# Design review: a nanobody against a Capnocytophaga plasmid stabilisation system protein

Target, the plasmid stabilisation system protein: MIHRQAEIDLEEIVVYYNKIRENLGFEVYEEIYSYIQEIKSRPFSFRKEIEQVRVCFTKRFHFGIYFLIVEELSKIWIIGAINAKEDPNKLLRRLTIINIPQK

Starting nanobody: QVQLVESGGALVQPGGSLRLSCAASGRPISDDNMRWYRQAPGKEREWVAYISAVDGVTLYEDSVKGRFTISRDDARNTVYLQMNSLKPEDTAVYYCAATEYGRSADPKYWGQGTQVTVSS

Modelled complex:
């Protein structure tokens, strides 16, 4: 399950990196996608970054993939894909915008 | 021999619509990420749209977002690009391309292209 804001993150990443080098954005996207599969398979293996939000960092492009575990459904909710070296307040702003289901 | 063959390119007026098709042969596209590119005269080729093989996720270049829709029919081995609200700047040769799902970003297979011309 991917939040609309995280979908926007992924599209912006592809657009941005494709302007740097043809198809580079797809290399970033494919790496992030592969780590999303790791999160789905082992969601509790990743540390909490703030409150109940967990993070997985990609190795090559160094993106933080932020997610919540929806325990009642045994699913994850991807809420952001944010470059670790960008504005450190971006995650906090994301949390104020997202209507996170309680519990 | 693997082939991708685009069709549906035409001359249309601004504001018009076209549907491009990309028929694949020689291998199934069911495991391939599919993309559309375009190249206008005197410009570098640019990515337009993407559709994932695995979950059907679609991505679009900024200038076409909301106007173009990529879709796939794996049973017919075909990819489509529905183009609405066409503008003169959409004039280009349109190519479909395929990559096997994986870490390589560069398409392995390319079509020969179909011409789209938007002019009054």
């Amino acid at each position: 399950m991917i939040h609309r804001q995280a979908e926007i993150d992924l599209e912006e990443i592809v657009v941005y990196y494709n302007k740097i080098r043809e198809n580079l954005g797809f290399e970033v996207y494919e790496e992030i996608y592969s780590y999303i599969q790791e999160i789905k398979s082992r969601p509790f293996s990743f540390r909490k970054e703030i409150e109940q939000v967990r993070v997985c960092f990609t190795k090559r492009f160094h993106f933080g993939i932020y997610f919540l575990i929806v325990e009642e459904l045994s699913k994850i909710w991807i809420i952001g894909a944010i470059n670790a070296k960008e504005d450190p307040n971006k995650l906090l702003r994301r949390l104020t915008i997202i209507n996170i289901p309680q519990k | 021999q693997v082939q991708l063959v685009e069709s549906g390119g035409a001359l249309v007026q601004p504001g018009g619509s076209l549907r491009l098709s990309c028929a694949a042969s020689g291998r199934p596209i069911s495991d391939d990420n599919m993309r559309w590119y375009r190249q206008a005269p005197g410009k570098e080729r640019e990515w337009v749209a993407y559709i994932s093989a695995v979950d059907g996720v679609t991505l679009y270049e900024d200038s076409v977002k909301g106007r173009f829709t990529i879709s796939r029919d794996d049973a017919r081995n075909t990819v489509y690009l529905q183009m609405n609200s066409l503008k003169p700047e959409d004039t280009a040769v349109y190519y479909c391309a395929a990559t096997e799902y994986g870490r390589s970003a560069d398409p392995k297979y390319w079509g020969q292209g179909t011409q789209v011309t938007v002019s009054s």

The site was largely helical, with target V14, F26, Y29 and Y33 offering nonpolar surface among the acidic E11, E27 and E30. Binder W47, Y50, L59 and Y101 covered that surface, while R35 and A105 also leaned on target F26. In an adjoining target loop, N23 hydrogen-bonded to binder R35 and Y37, and E22 formed a salt bridge with binder R45.

All structures and binding outcomes here were predicted, not measured. Each mutant was built on the baseline, the best design up to that point, and compared with it.

## CDR1 and CDR3 along the target helix

The first mutant was R103->Y/A105->D. Binder R103 had grazed target E30, and A105 had rested against target F26 and E27. Predicted recognition of the target was far poorer. No reliable complex emerged, but an aspartate beside target E27 could have been repelled, and the tyrosine may also have contributed.

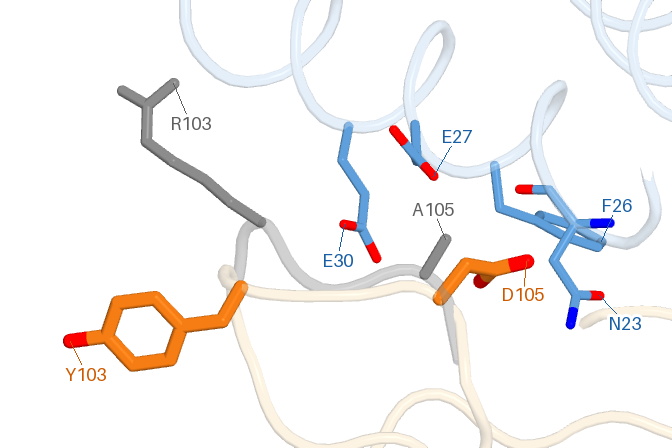
R103->Y/A105->D laid onto the baseline pose, with old side chains gray, new ones orange, and target N23, F26, E27 and E30 blue. Throughout, dashed lines are the polar contacts of just the one model drawn; some don't hold up in repeat predictions, and the text doesn't count them.

N33->R/R35->F changed CDR1, where N33 had lightly touched target E30 and R35 had bridged target N23 and F26. The predicted affinity class was severely compromised. The binder could not be placed with confidence. Phenylalanine cannot supply arginine's hydrogen bond, a plausible cost, though the substitutions were not separated.

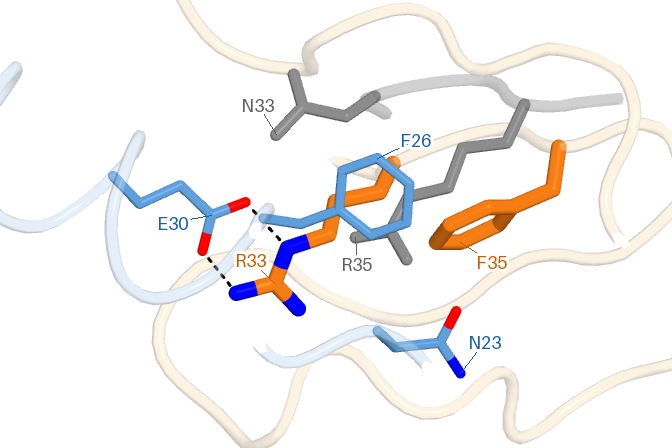
N33->R/R35->F beside target N23, F26 and E30.

R35->W/A105->Y put large aromatics at positions that had both contacted target F26. With these engineered in, the target was expected to find the binder a far looser partner. There was no dependable pose to inspect, but crowding around target F26 was one possible cause.

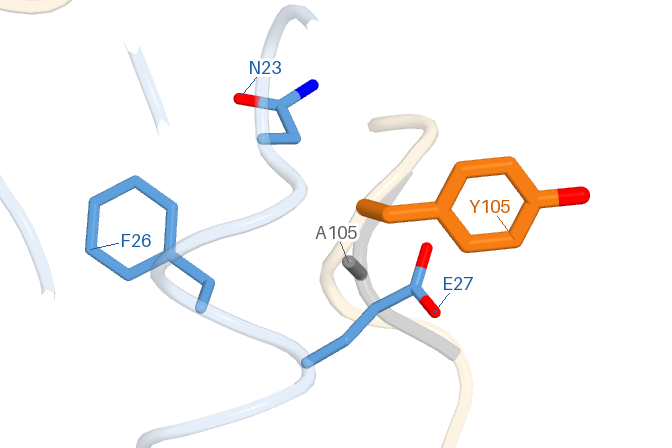
A105->Y overlaid on the baseline pose, with target N23, F26 and E27.

Y101->M/P107->Q replaced a tyrosine lying against target Y33 and a proline that skimmed target N23. Modelled recognition was much poorer, with no convincing binding arrangement. Either the loss of aromatic packing or a less constrained CDR3 might have been responsible.

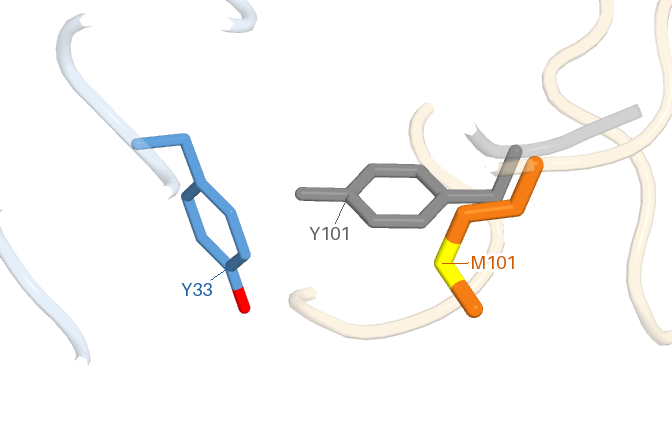
Y101->M overlaid on the baseline pose, with target Y33.

## CDR2 and the neighbouring loops

D55->E lengthened an acidic CDR2 side chain that had only brushed target Y33. The predicted affinity class improved, and E55 was carried forward. The glutamate held no steady target contact, although binder D62 gained a salt bridge with target K19. Local contacts did not explain the gain.

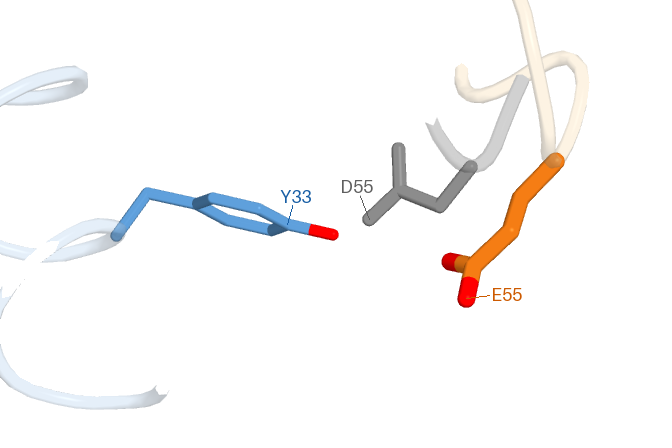
D55->E near target Y33.

P28->T/L59->M paired a CDR1 position lacking stable target contact with a leucine seated on target E11, V14 and Y29. The target was predicted to find this mutant a tighter partner, and it became the baseline. Binder M59 touched the same residues, and T28 remained unengaged. Flexible methionine may have fitted the patch better, or removing proline may have relaxed CDR1.

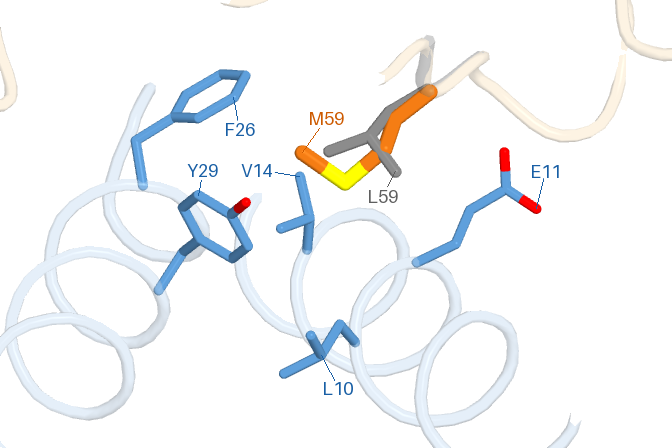
L59->M with target L10, E11, V14, F26 and Y29.

Next came R35->F/R103->Y/A105->L. In this baseline, binder R35 contacted target N23 and F26, while R103 lay against target E30. Binder A105 touched target E27 and made a backbone hydrogen bond with target E30. Predicted recognition was far poorer, and the pose was uncertain. Loss of the arginine hydrogen bond and added bulk in CDR3 were both plausible causes.

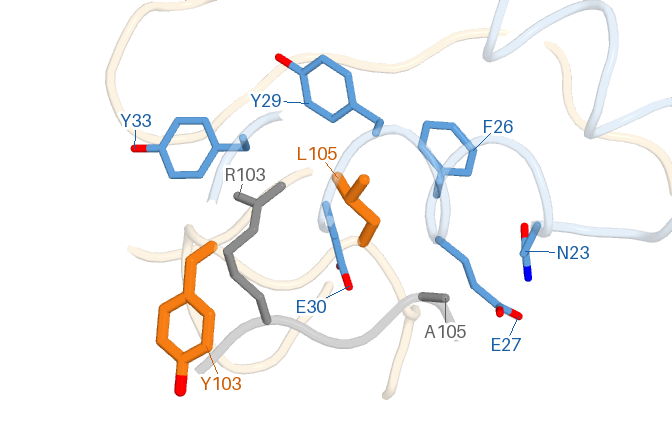
R103->Y/A105->L overlaid on the baseline pose, with target N23, F26, E27, Y29, E30 and Y33.

I29->V/V57->G shortened binder I29, which had no lasting target contact, and V57, which just reached target Y29. The computed affinity class fell sharply. Binder G57 still grazed target Y29, Y50 gained packing there, and binder N33 and Y50 hydrogen-bonded to target E30. However, binder W47 left target V15, and backbone hydrogen bonds from binder Y60 to target E11 and binder A105 to target E30 disappeared. This suggested an unfavorable shift of the whole interface.

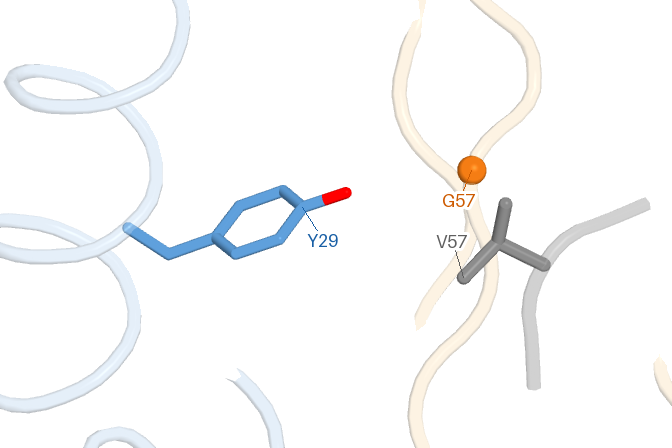
V57->G beside target Y29.

S52->L/V54->G altered CDR2 residues that had no regular contact with the target. So engineered, the binder was predicted to be a looser partner. Its L52 settled against target Y29 and Y33, its Y50 gained packing on target Y29, and its N33 and Y50 bonded to target E30. Meanwhile binder W47 lost target V15, and binder M59 and Y60 lost target E11. Glycine may have loosened CDR2, but neither substitution was tested alone.

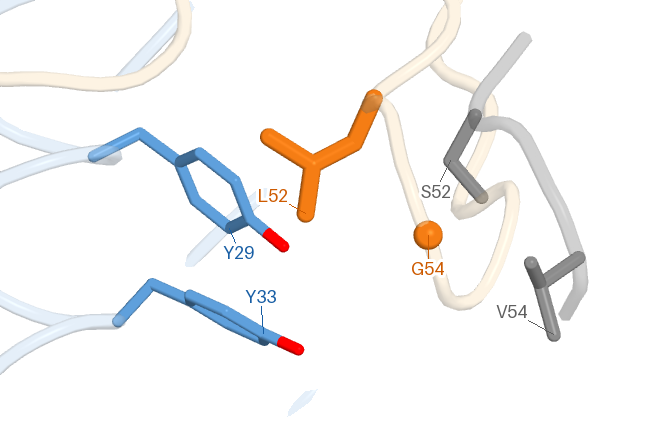
S52->L/V54->G with target Y29 and Y33.

I29->V/E55->D/M59->L combined a CDR1 trim with two reversions. Of the old residues, only M59 had consistently touched the target, at E11, V14 and Y29. Predicted recognition was much poorer, and no trustworthy complex resulted. This was consistent with E55 and M59 being useful, although V29 could have shared the blame.

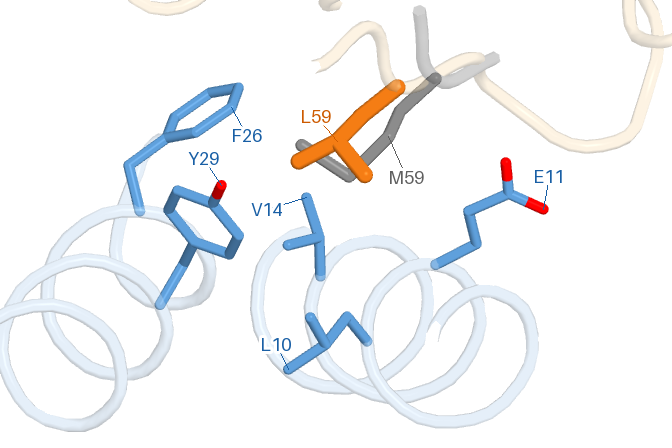
M59->L with target L10, E11, V14, F26 and Y29.

S52->L/T99->A/Y101->P changed residues with no steady target contact in this baseline. The predicted affinity class improved, and all three were kept. Binder L52 again covered target Y29 and Y33, while A99 and P101 stayed unengaged. Binder V54 reached target Y33, and binder N33 and Y50 hydrogen-bonded to target E30, though binder W47, Y60 and D62 lost links to target V15, E11 and K19, respectively. Leucine suits aromatic surfaces, but its mixed results suggested that keeping V54 or reshaping CDR3 mattered too.

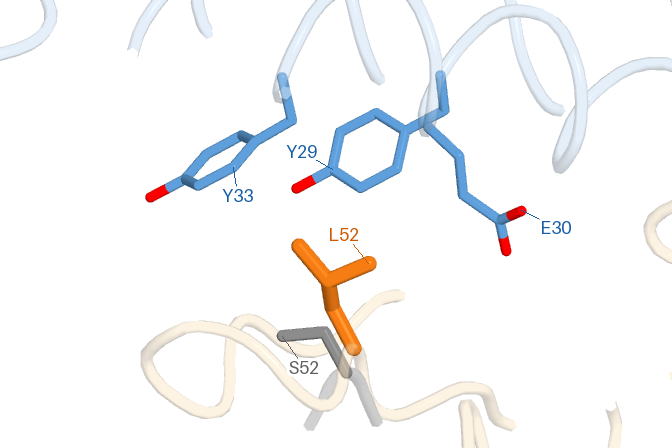
S52->L with target Y29, E30 and Y33, the previous binder overlaid on the new pose.

## The polar surface at target N23, E27 and E30

N33->D/D106->I replaced binder N33, hydrogen-bonded to target E30, and D106, hydrogen-bonded to target N23 but near the like-charged target E27. The target was expected to find this a far looser partner. No pose was secure. Any relief of repulsion at position 106 was perhaps outweighed by losing its hydrogen bond and placing a new acid against target E30.

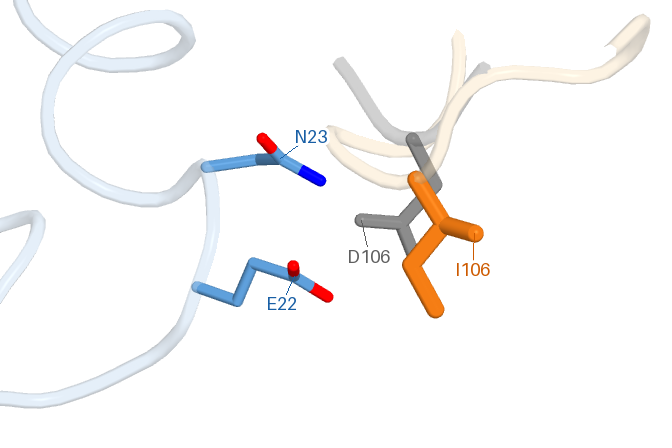
D106->I overlaid on the baseline pose, with target E22 and N23.

G102->Y/A105->N enlarged a glycine that had skimmed target E30 and an alanine tucked against target F26 and E27, with a backbone hydrogen bond to the latter. Modelled recognition was far poorer, and the binding geometry was unresolved. Every larger residue tried at binder position 105 had accompanied such a result, suggesting limited room, although none was tested alone.

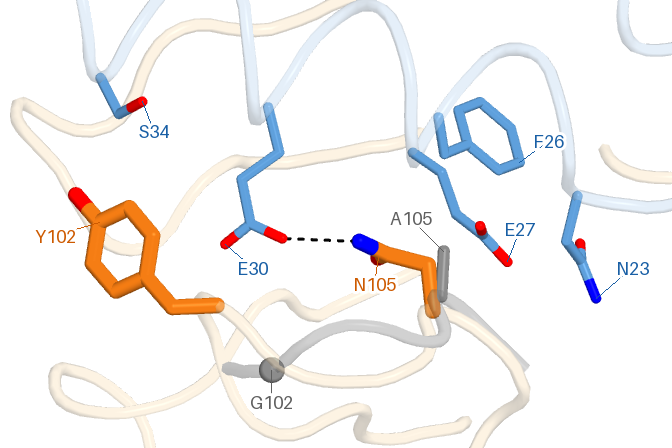
G102->Y/A105->N with target N23, F26, E27, E30 and S34.

R35->N shortened a side chain whose remaining contact was with target F26. The predicted affinity class was severely compromised, and the binder had no reliable placement. This single substitution showed that R35 itself mattered, probably because its long side chain could lie across a ring that asparagine could not reach.

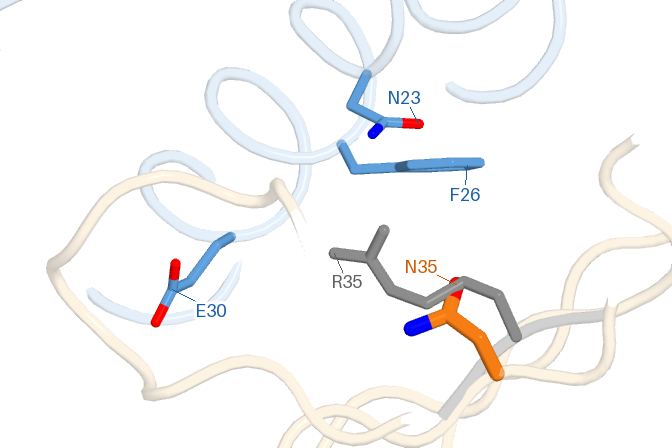
R35->N with target N23, F26 and E30.

## The surface around target Y29 and Y33

I29->V/V57->G was tried again on the current baseline, where binder I29 still lacked steady contact but V57 now rested on target Y33. The target was predicted to find this mutant a tighter partner, and both substitutions were retained. Binder G57 only brushed target Y29, V54 left target Y33, and E55 lost a salt bridge with target K40. These contacts did not explain the gain. Glycine might have helped CDR2 accommodate L52, which was absent in the earlier attempt.

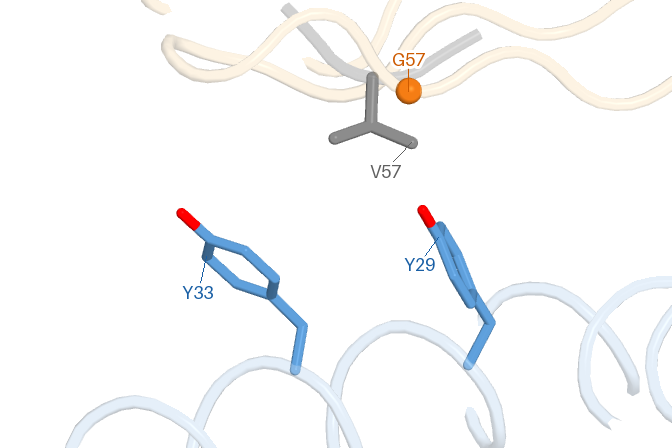
V57->G with target Y29 and Y33.

Y50->M removed a ring that had contacted target F26, Y29 and E30 and hydrogen-bonded to the last. Predicted recognition was poorer. Binder M50 retained only target F26. Although binder G102 gained a backbone hydrogen bond with target E30, binder L52 and E55 left target Y33, and R103 lost its backbone bond with target R60. Methionine apparently could not replace tyrosine's broad face and hydroxyl.

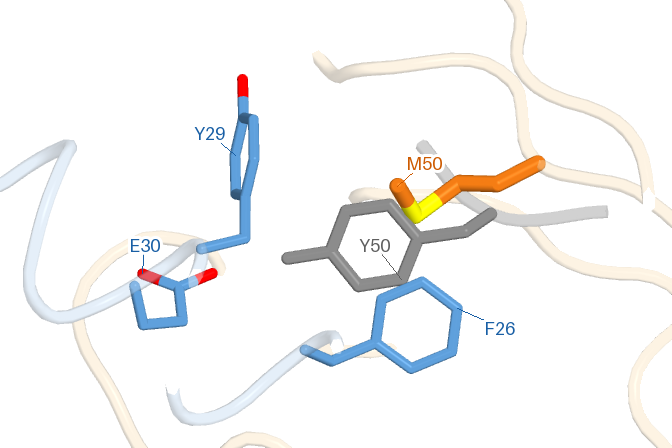
Y50->M with target F26, Y29 and E30.

M59->W enlarged a side chain nestled among target L10, E11, V14 and Y29. The computed affinity class dropped steeply. Tryptophan reached the same residues, but binder R35 left target F26, W47 left target V14, and R103 lost its backbone bond with target R60. The rigid indole probably propped the surfaces apart.

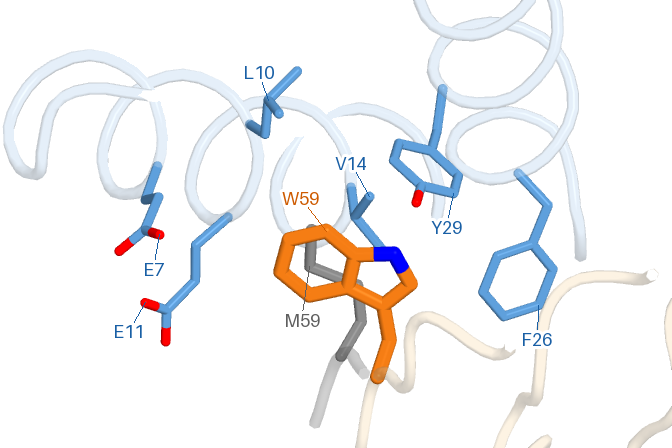
M59->W with target E7, L10, E11, V14, F26 and Y29.

L52->N/R103->Y replaced the leucine on target Y29 and Y33 and an arginine that, despite their like charges, lay against target R60 with a backbone hydrogen bond. So engineered, the binder was expected to be a far looser partner. Its N52 only grazed target Y29, E30 and Y33, and Y103 scarcely reached target E27. Binder A105 moved from target F26 to N23. Lost hydrophobic cover and the lost link to target R60 could each have contributed.

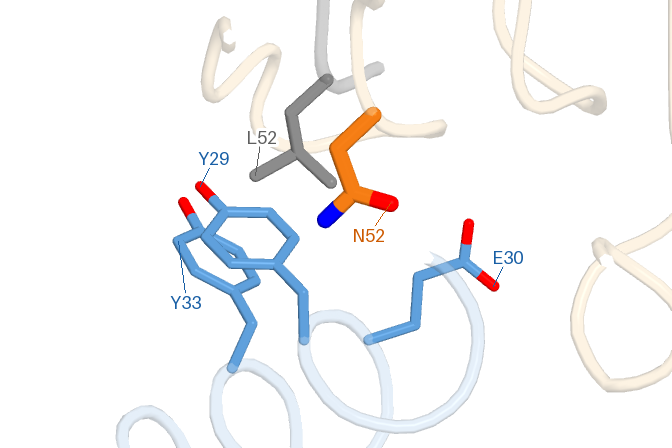
L52->N with target Y29, E30 and Y33.

## The whole interface

The best design carried P28->T/I29->V/S52->L/D55->E/V57->G/L59->M/T99->A/Y101->P. It was predicted to bind far better than the starting nanobody, with a confidently modelled interface.

Final sequence: QVQLVESGGALVQPGGSLRLSCAASGRTVSDDNMRWYRQAPGKEREWVAYILAVEGGTMYEDSVKGRFTISRDDARNTVYLQMNSLKPEDTAVYYCAAAEPGRSADPKYWGQGTQVTVSS

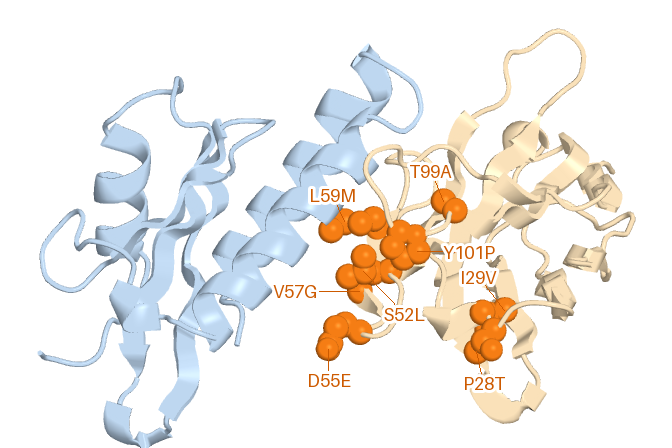
The final complex, with the target pale blue, the binder pale orange, and side chains differing from the start as orange spheres.

The predictions favored a binder that covered target F26, Y29 and Y33 while offering hydrogen bonds to target E30 and N23. Single substitutions gave the firmest evidence: arginine over asparagine at binder position 35, tyrosine over methionine at 50, flexible methionine over tryptophan at 59, and, for unclear reasons, glutamate over aspartate at 55. Combined substitutions pointed more tentatively to a hydrophobic L52, a neutral hydrogen-bonding N33, small G102 and A105, and retention of R103 and D106. Binder framework residues Y37, R45, W47 and D62 also contacted the target but were never varied.

The predictions argued against bulky replacements near target F26 and V14, new acids facing target E27 or E30, and judging substitutions apart from their background, since I29->V/V57->G had opposite outcomes on different baselines.